Fitting an antibody to an acyl carrier protein

How does an antibody grip a small, acidic protein whose surface mixes exposed hydrocarbon with charge? Nonpolar side chains gain from being covered, whereas charged ones give up water only at a cost. That was the problem posed by a largely helical site on a putative acyl carrier protein from Clostridium perfringens. All the structures and outcomes here came from computation, and none from experiment.

Target: MNSDIMKRVINILSNNERFKSSEVNYDLNLIKDLGFDSLDIMKFIVELEDEFNIMFEPEELEYENIINIKNLCDLINSKII

Starting antibody Fv: VH: QVQLVQSGAEVKKPGSSVKVSCKASGGKYALLAVSWVRQAPGQGLEWMGWILRIFGVINYAQKFQGRVIITADESSNTAYMELNSLKSEDTAVYYCAKPLLTGEMRLRDILLSGMEIWGQGTMVTVSS VL: DIVLTQTPLSLPVSLGDQASISCRSSQSLLDSNGITSLHWYLQKPGQSPKLLIYKVSNRASGVPDRFSGSGSGTDFTLKISRVEAEDLGVYFCSQTGIDPPGTFGAGTKLELK

Folding the sequences together gives this model.
């Protein structure tokens, strides 16, 4: 399950022009590694809601939950199950 | 039952700035998403930008990029729009507006909703 | 920016007439989820705009059923089956987007002949 979630998240990222062929791992940081601003992050979160058919609560959308790919995948996993 | 109450009319000289406030009544998320729209006398409506309090996400219409600053103050439940370097063409009624939020809205639905709740408008007149 | 072109700009009517207002978008408003965020507002003199129709065809709360919206892709229509005096004013179509922000049509003034 976690590997499927990670694969789907990475697939969405791979369509982003800032995502280049680089090693992707659980420590990937959207701001530090990909240079996302807050609007980029918001658009990405919208795509994740669509992909996984989930609804994030505002309280769940805190920086520490979403800028690190591992934390984001864990959050998504908690919404599916 | 959310209401948006805006600050009063202002008369400004060219080159100055104006800051319009928009105070929300209602609960914790009353200002989660706020848009600013203006209307020059006898003219149509014009989007200026919006703010989403999640991460302070702000998006400005191209025409106003660099002159407009949209902010929100959580403690006072008030949103602000500041327009700098005023010109006579900036004479308009300025509105804040927001969607009607329900507990079953995805973020996409919040961002793409029609504006159901509008402030009363703030007339800003720019004259020498 | 997405341009919304409204026709006509002025629509003279008699009370009881049917009225039809067109909004054409410079590009398709159908998003990847099959949703179209095209809305209609009425602004009466001296008042703030009031939402009538959201997402093409959904009436906002308190809006009479004589108002209906339709369309898809780039072509949208607002219809009023029987115009009443309270319906007079300027009608705006609007589209909302995440990036860039939304836009408005230029407006259609519904007025008595």
């Amino acid at each position: 399950m976690n590997s499927d979630i990670m694969k789907r998240v990475i697939n969405i990222l791979s369509n982003n022009e800032r995502f280049k062929s680089s090693e992707v791992n659980y420590d990937l940081n959207l701001i530090k590694d990909l240079g996302f601003d807050s609007l980029d992050i918001m658009k990405f979160i919208v795509e994740l809601e669509d992909e996984f058919n989930i609804m994030f609560e505002p309280e769940e959308l805190e920086y520490e939950n979403i800028i690190n790919i591992k934390n984001l995948c864990d959050l998504i996993n908690s919404k599916i199950i | 039952q959310v209401q948006l109450v805006q600050s009063g009319a202002e008369v400004k000289k060219p080159g100055s700035s104006v800051k319009v406030s928009c105070k929300a009544s209602g609960g914790k998320y009353a200002l989660l998403a706020v848009s600013w729209v203006r209307q020059a006398p006898g003219q149509g409506l014009e989007w200026m930008g919006w703010i989403l309090r999640i991460f302070g996400v702000i998006n400005y219409a191209q025409k106003f990029q660099g002159r407009v600053i949209i902010t929100a103050d959580e403690s006072s439940n008030t949103a602000y729009m500041e327009l700098n370097s005023l010109k006579s063409e900036d004479t308009a009624v300025y509105y804040c507006a927001k969607p009607l939020l329900t507990g079953e809205m995805r973020l996409r639905d919040i961002l793409l909703s029609g504006m159901e709740i509008w402030g009363q408008g703030t007339m800003v007149t720019v004259s020498s | 920016d997405i341009v919304l072109t409204q026709t006509p700009l002025s629509l003279p009517v008699s009370l009881g007439d049917q009225a039809s207002i067109s909004c054409r978008s410079s590009q398709s408003l159908l998003d990847s989820n099959g949703i179209t965020s095209l809305h209609w507002y009425l602004q009466k003199p001296g008042q703030s705009p009031k939402l009538l129709i959201y997402k093409v065809s959904n009436r906002a709360s308190g809006v009479p059923d004589r108002f209906s919206g339709s369309g898809s892709g780039t072509d949208f229509t607002l219809k009023i089956s029987r115009v009443e005096a309270e319906d007079l004013g300027v009608y705006f179509c609007s589209q909302t987007g995440i990036d860039p922000p939304g836009t408005f049509g230029a407006g259609t003034k519904l007025e008595l002949k």

H: and L: mark the antibody's heavy and light chains, each numbered sequentially, and residues without a prefix belong to the target. Each variant was made from the incumbent, the best design so far, and compared with it.

1. With H:G56E in CDR-H2 and L:I98N in CDR-L3, predicted target engagement fell. The glycine had only grazed S38, while the isoleucine had rested against K43. The variant could not be placed reliably, so added negative charge and lost hydrocarbon both remained possible causes.

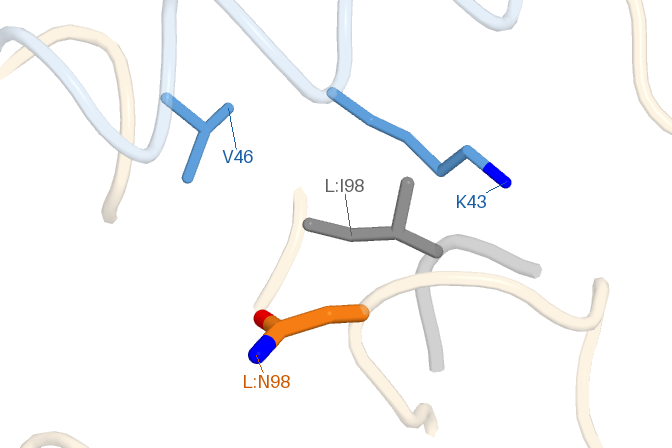
L:I98N near K43 and V46, overlaid on the earlier pose, with the old side chain gray, the new one orange and target residues blue, as in all close-ups. Only one of the repeated predictions is pictured each time, with dashes for its possible hydrogen bonds; the text counts only contacts that most of the models share.

2. The H:L107I and H:L111I variant, modelled with the target, seemed no different as a binder. Both CDR-H3 leucines had covered M42, and H:L107 also met V46 and made a backbone hydrogen bond to E49. Isoleucine kept their size and nonpolar character, but an uncertain pose made this weak evidence of tolerance. The incumbent stayed.

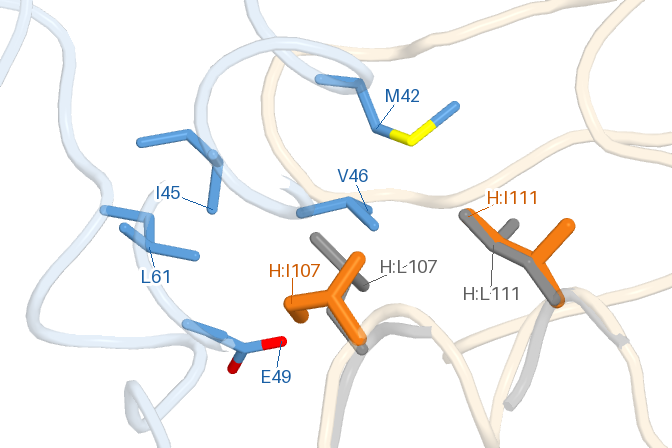
H:L107I and H:L111I beside M42, V46 and E49.

3. Engineered into the incumbent, H:F55L tightened predicted binding and was carried forward. This CDR-H2 phenylalanine had reached M42, L61, E62, Y63 and I66, whereas leucine packed only against E62. Meanwhile H:E104 came near the like-charged E57. A smaller side chain may have fitted more easily, but the contacts did not explain the gain.

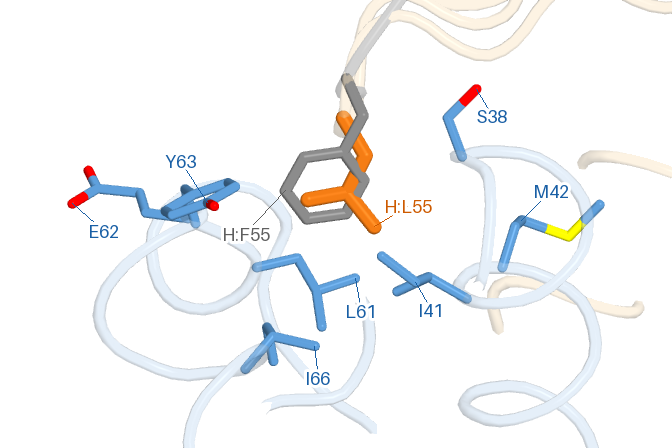
H:F55L among M42, L61, E62, Y63 and I66.

4. As far as predicted binding went, H:Y29A with L:D99S was detrimental. The CDR-H1 tyrosine had lain against P58 and hydrogen-bonded to E59; alanine held neither. The CDR-L3 aspartate had packed on L39 and formed a salt bridge with K43; serine merely brushed them. H:W50 also lost L39. Either shortened side chain could have been responsible.

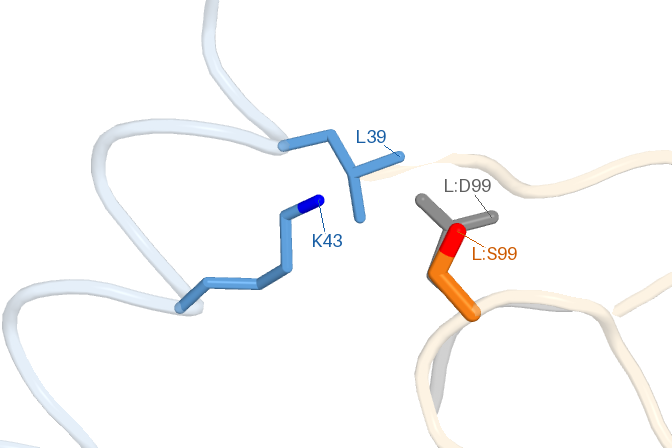
L:D99S beside L39 and K43.

5. With H:V57M, the antibody was predicted to bind far more loosely. This CDR-H2 valine had nestled against S38, L39 and M42, and the variant had no dependable pose. Methionine is also nonpolar, so I inferred that the spot needed a compact shape as well.

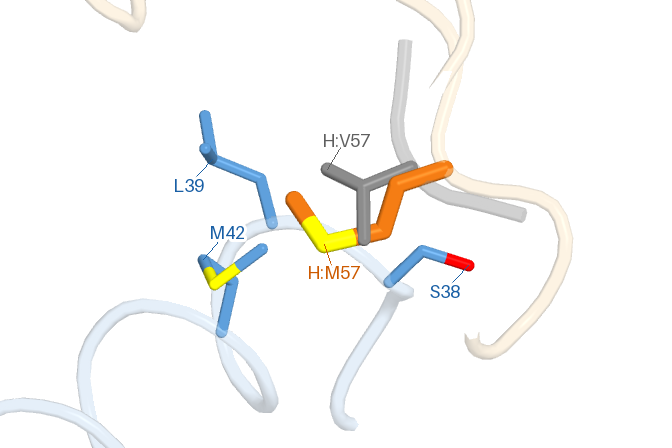
H:V57M beside S38, L39 and M42.

6. Combining H:G56F with H:E104G improved predicted engagement, and both were kept. Like glycine, the phenylalanine only skimmed S38, though it also brushed Y63. In CDR-H3, losing the glutamate sacrificed packing on M55 but removed a negative charge near E57. Relieved repulsion was a plausible explanation, although neither replacement was tested alone.

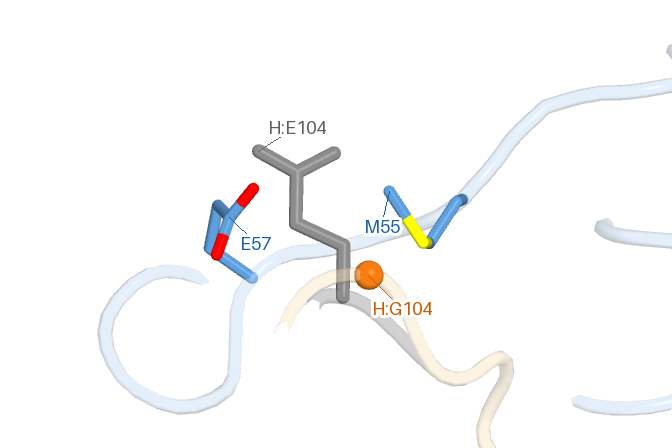
H:E104G near M55 and E57.

7. The H:R106V and H:L107N variant seemed a much weaker binder in the model, and its pose was unresolved. The arginine had paired with D50, hydrogen-bonded to N53 and leaned on N53 and M55. The leucine had covered M42, I45 and V46. The pair probably mismatched both surfaces, offering hydrocarbon to a charge and an amide to hydrocarbon.

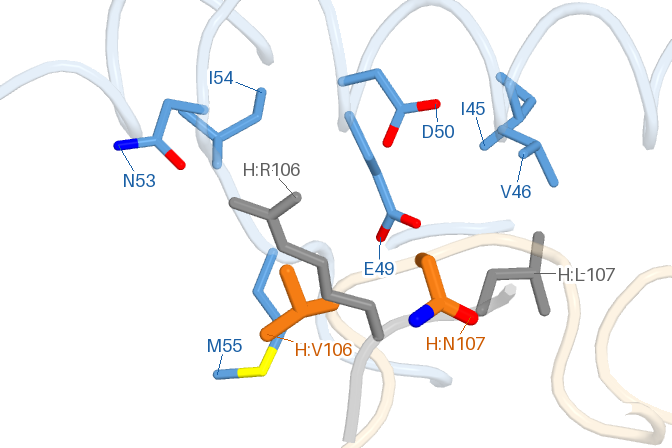
H:R106V and H:L107N overlaid on the earlier pose near V46, E49, D50 and N53.

8. Introduced together, H:L55I and H:L107A sharply loosened predicted binding, leaving no trustworthy pose. In the incumbent, H:L55 now packed against E62, Y63 and I66, with a backbone hydrogen bond to Y63. Branching nearer the backbone might have disturbed that fit, or alanine at H:107 might have left the nonpolar patch uncovered.

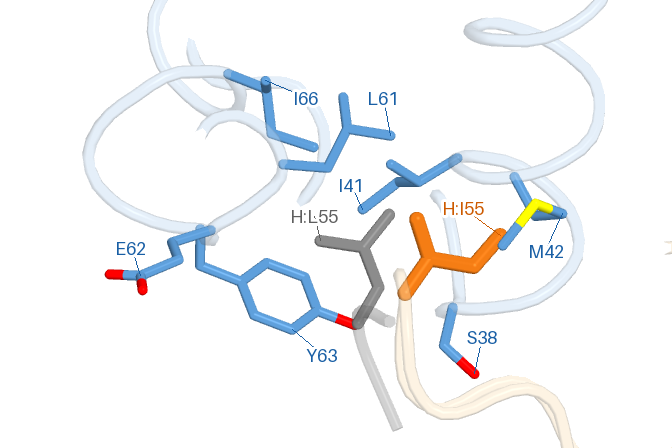
H:L55I overlaid on the earlier pose near E62, Y63 and I66.

9. For predicted binding, H:L111S alone was severely detrimental. The leucine had packed only on M42, yet with serine the complex could not be placed confidently. A large nonpolar side chain seemed necessary here, perhaps to support CDR-H3 as well as to cover the methionine.

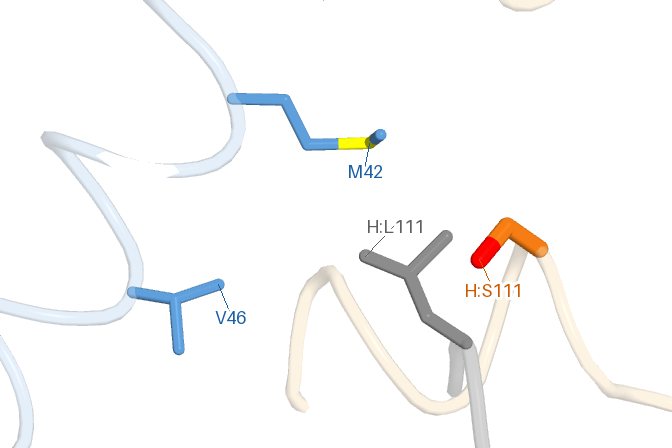
H:L111S near M42 and V46.

10. With H:L111K and L:D99F, the antibody was expected to bind far more loosely, and no reliable pose emerged. Lysine brought charge to a position that had faced M42, while phenylalanine removed the acidic partner of K43. Either mismatch might have sufficed.

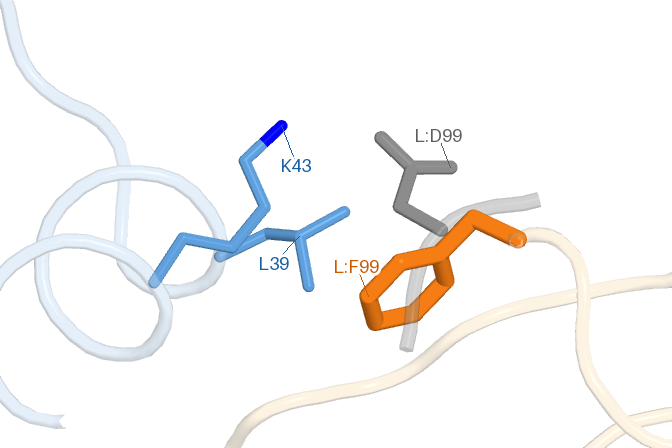
L:D99F overlaid on the earlier pose beside L39 and K43.

11. After H:F56V and H:L107M, predicted engagement was comparable, and the incumbent stayed. Valine still grazed S38 but no longer Y63. Methionine retained M42, V46 and the backbone bond to E49, losing I45. H:L111 slipped off M42 as H:I54 and H:L55 moved onto it. Apparently other nonpolar side chains could share the job of covering this patch.

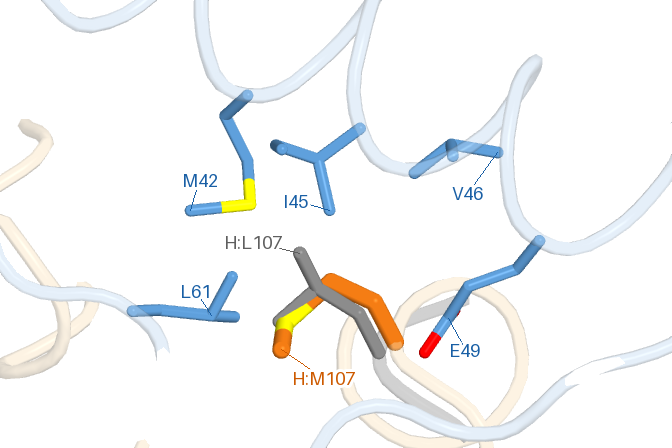
H:L107M beside M42, I45, V46 and E49.

12. The H:Y29K and H:R108M variant was modelled as a much weaker binder, without a credible pose. It gave up the tyrosine that had met P58 and E59, and the CDR-H3 arginine that had lain across V46 and paired with D50. Methionine could supply hydrocarbon but no salt bridge, although the two losses could not be separated.

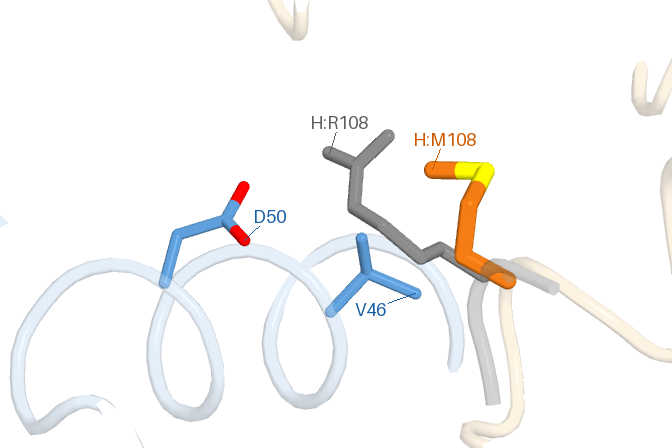
H:R108M beside V46 and D50.

13. Built into the incumbent, H:L101Y and H:R106K tightened predicted binding, and both were retained. At H:101 in CDR-H3, leucine had made no lasting contact, while tyrosine just reached E57 and P58. Lysine preserved the D50 salt bridge and N53 hydrogen bond, but packed against E49 instead of N53 and M55. Either the added reach or the repositioned charge might have helped.

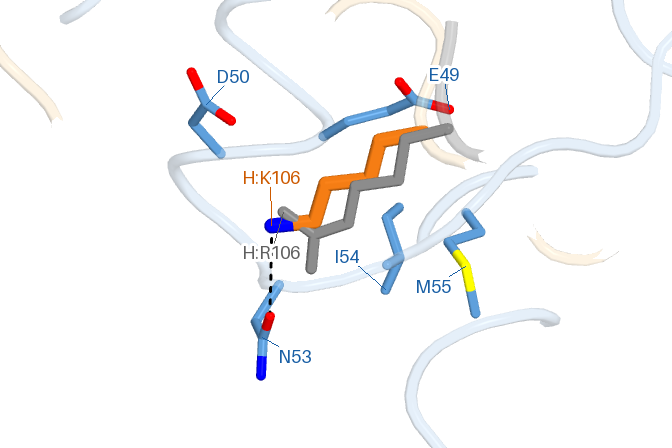
H:R106K near E49, D50, N53 and M55.

14. As for H:N59L with H:K106Y, the predicted effect was strongly detrimental. In CDR-H2, leucine packed on L39, which asparagine had only grazed. Tyrosine abandoned E49, D50 and N53 for M55 and E57. The pose shifted: H:Y29 traded P58 and E59 for E62, and H:K28 lost its salt bridge with E59. New contacts, including H:Y101 on P58, apparently could not replace the old anchors.

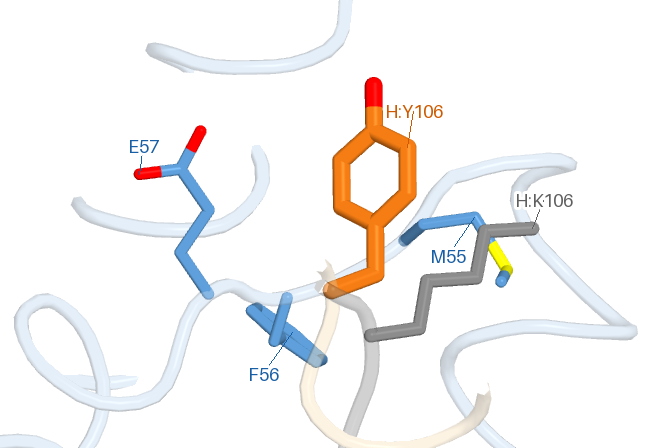
H:K106Y near M55 and E57, with the old binder overlaid on the new pose.

15. With H:Y101L and H:L111K, the antibody was predicted to bind far more loosely, in a different pose. H:101 moved from the edge of E57 and P58 to L39, and lysine at H:111 held no stable contact where leucine had met M42. Earlier incumbents had accommodated H:L101, so I suspected the lysine more.

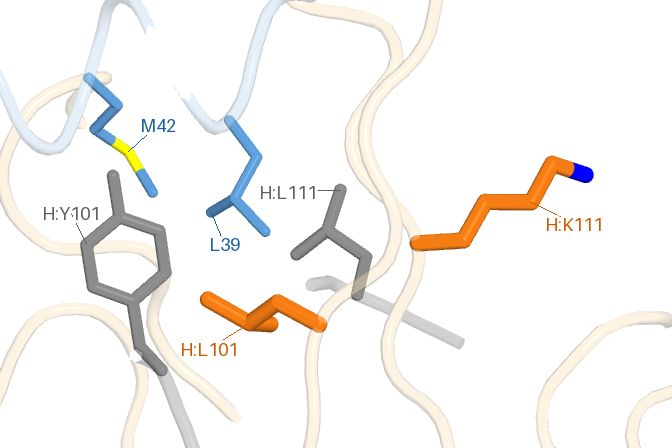
H:Y101L and H:L111K near L39 and M42, with the old binder overlaid on the new pose.

16. Pairing H:F56G with H:I110L improved predicted engagement, and this variant became the incumbent. The restored glycine grazed S38 just as phenylalanine had, and neither residue at H:110 in CDR-H3 steadily touched the target. Elsewhere, H:L55 gained packing on I41 and H:Y101 on P58, suggesting an indirect effect on how the loops settled.

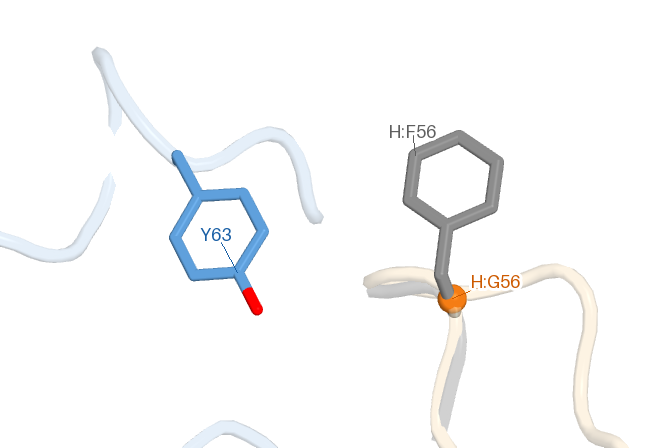
H:F56G near Y63.

17. The H:L32Y and H:G103P variant seemed a weaker binder in the model and was set aside. In CDR-H1, tyrosine packed on P58 as leucine had, while neither residue at H:103 held the target. H:K106 gained M55 but lost its D50 salt bridge, and H:L55 lost I41. The bulkier ring or a stiffer CDR-H3 may have displaced them.

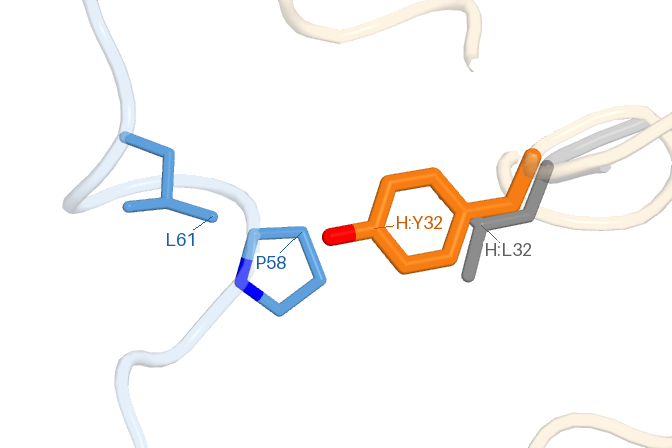
H:L32Y beside P58 and L61.

The best design overall was variant 16, carrying H:F55L, H:L101Y, H:E104G, H:R106K and H:I110L, with H:56 back to glycine. It was predicted to bind far better than the starting antibody, with a confidently modelled interface.

Final design: VH: QVQLVQSGAEVKKPGSSVKVSCKASGGKYALLAVSWVRQAPGQGLEWMGWILRILGVINYAQKFQGRVIITADESSNTAYMELNSLKSEDTAVYYCAKPLYTGGMKLRDLLLSGMEIWGQGTMVTVSS VL: DIVLTQTPLSLPVSLGDQASISCRSSQSLLDSNGITSLHWYLQKPGQSPKLLIYKVSNRASGVPDRFSGSGSGTDFTLKISRVEAEDLGVYFCSQTGIDPPGTFGAGTKLELK

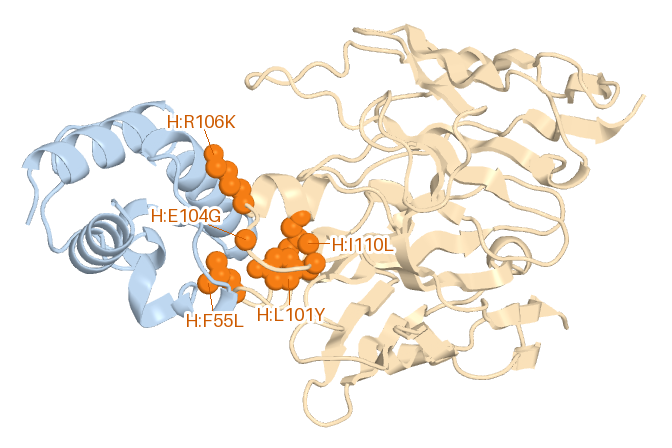
The final complex, with the target pale blue, the binder pale orange and side chains that differ from the start as orange spheres.

So what did this target want? The predictions favored a nonpolar center over M42, I45 and V46, with leucine or something similar at H:107 and H:111, flanked by H:W50, H:L52 and L:I98. They favored compact valine at H:57, and leucine over phenylalanine at H:55, facing I41, E62, Y63 and I66. H:Y29, H:L32, H:I54 and H:Y101 covered P58.

Around that center they favored complementary charges: H:K106 and H:R108 for D50, H:K28 for E59 and L:D99 for K43, with hydrogen bonds from L:N33 to D50 and H:Y29 to E59. The clearest things to avoid were methionine at H:57 and serine at H:111. On evidence from paired replacements, the predictions also disfavored lysine at H:111, small or polar residues at H:107, an acid facing E57, and giving up the salt bridges to D50 or K43.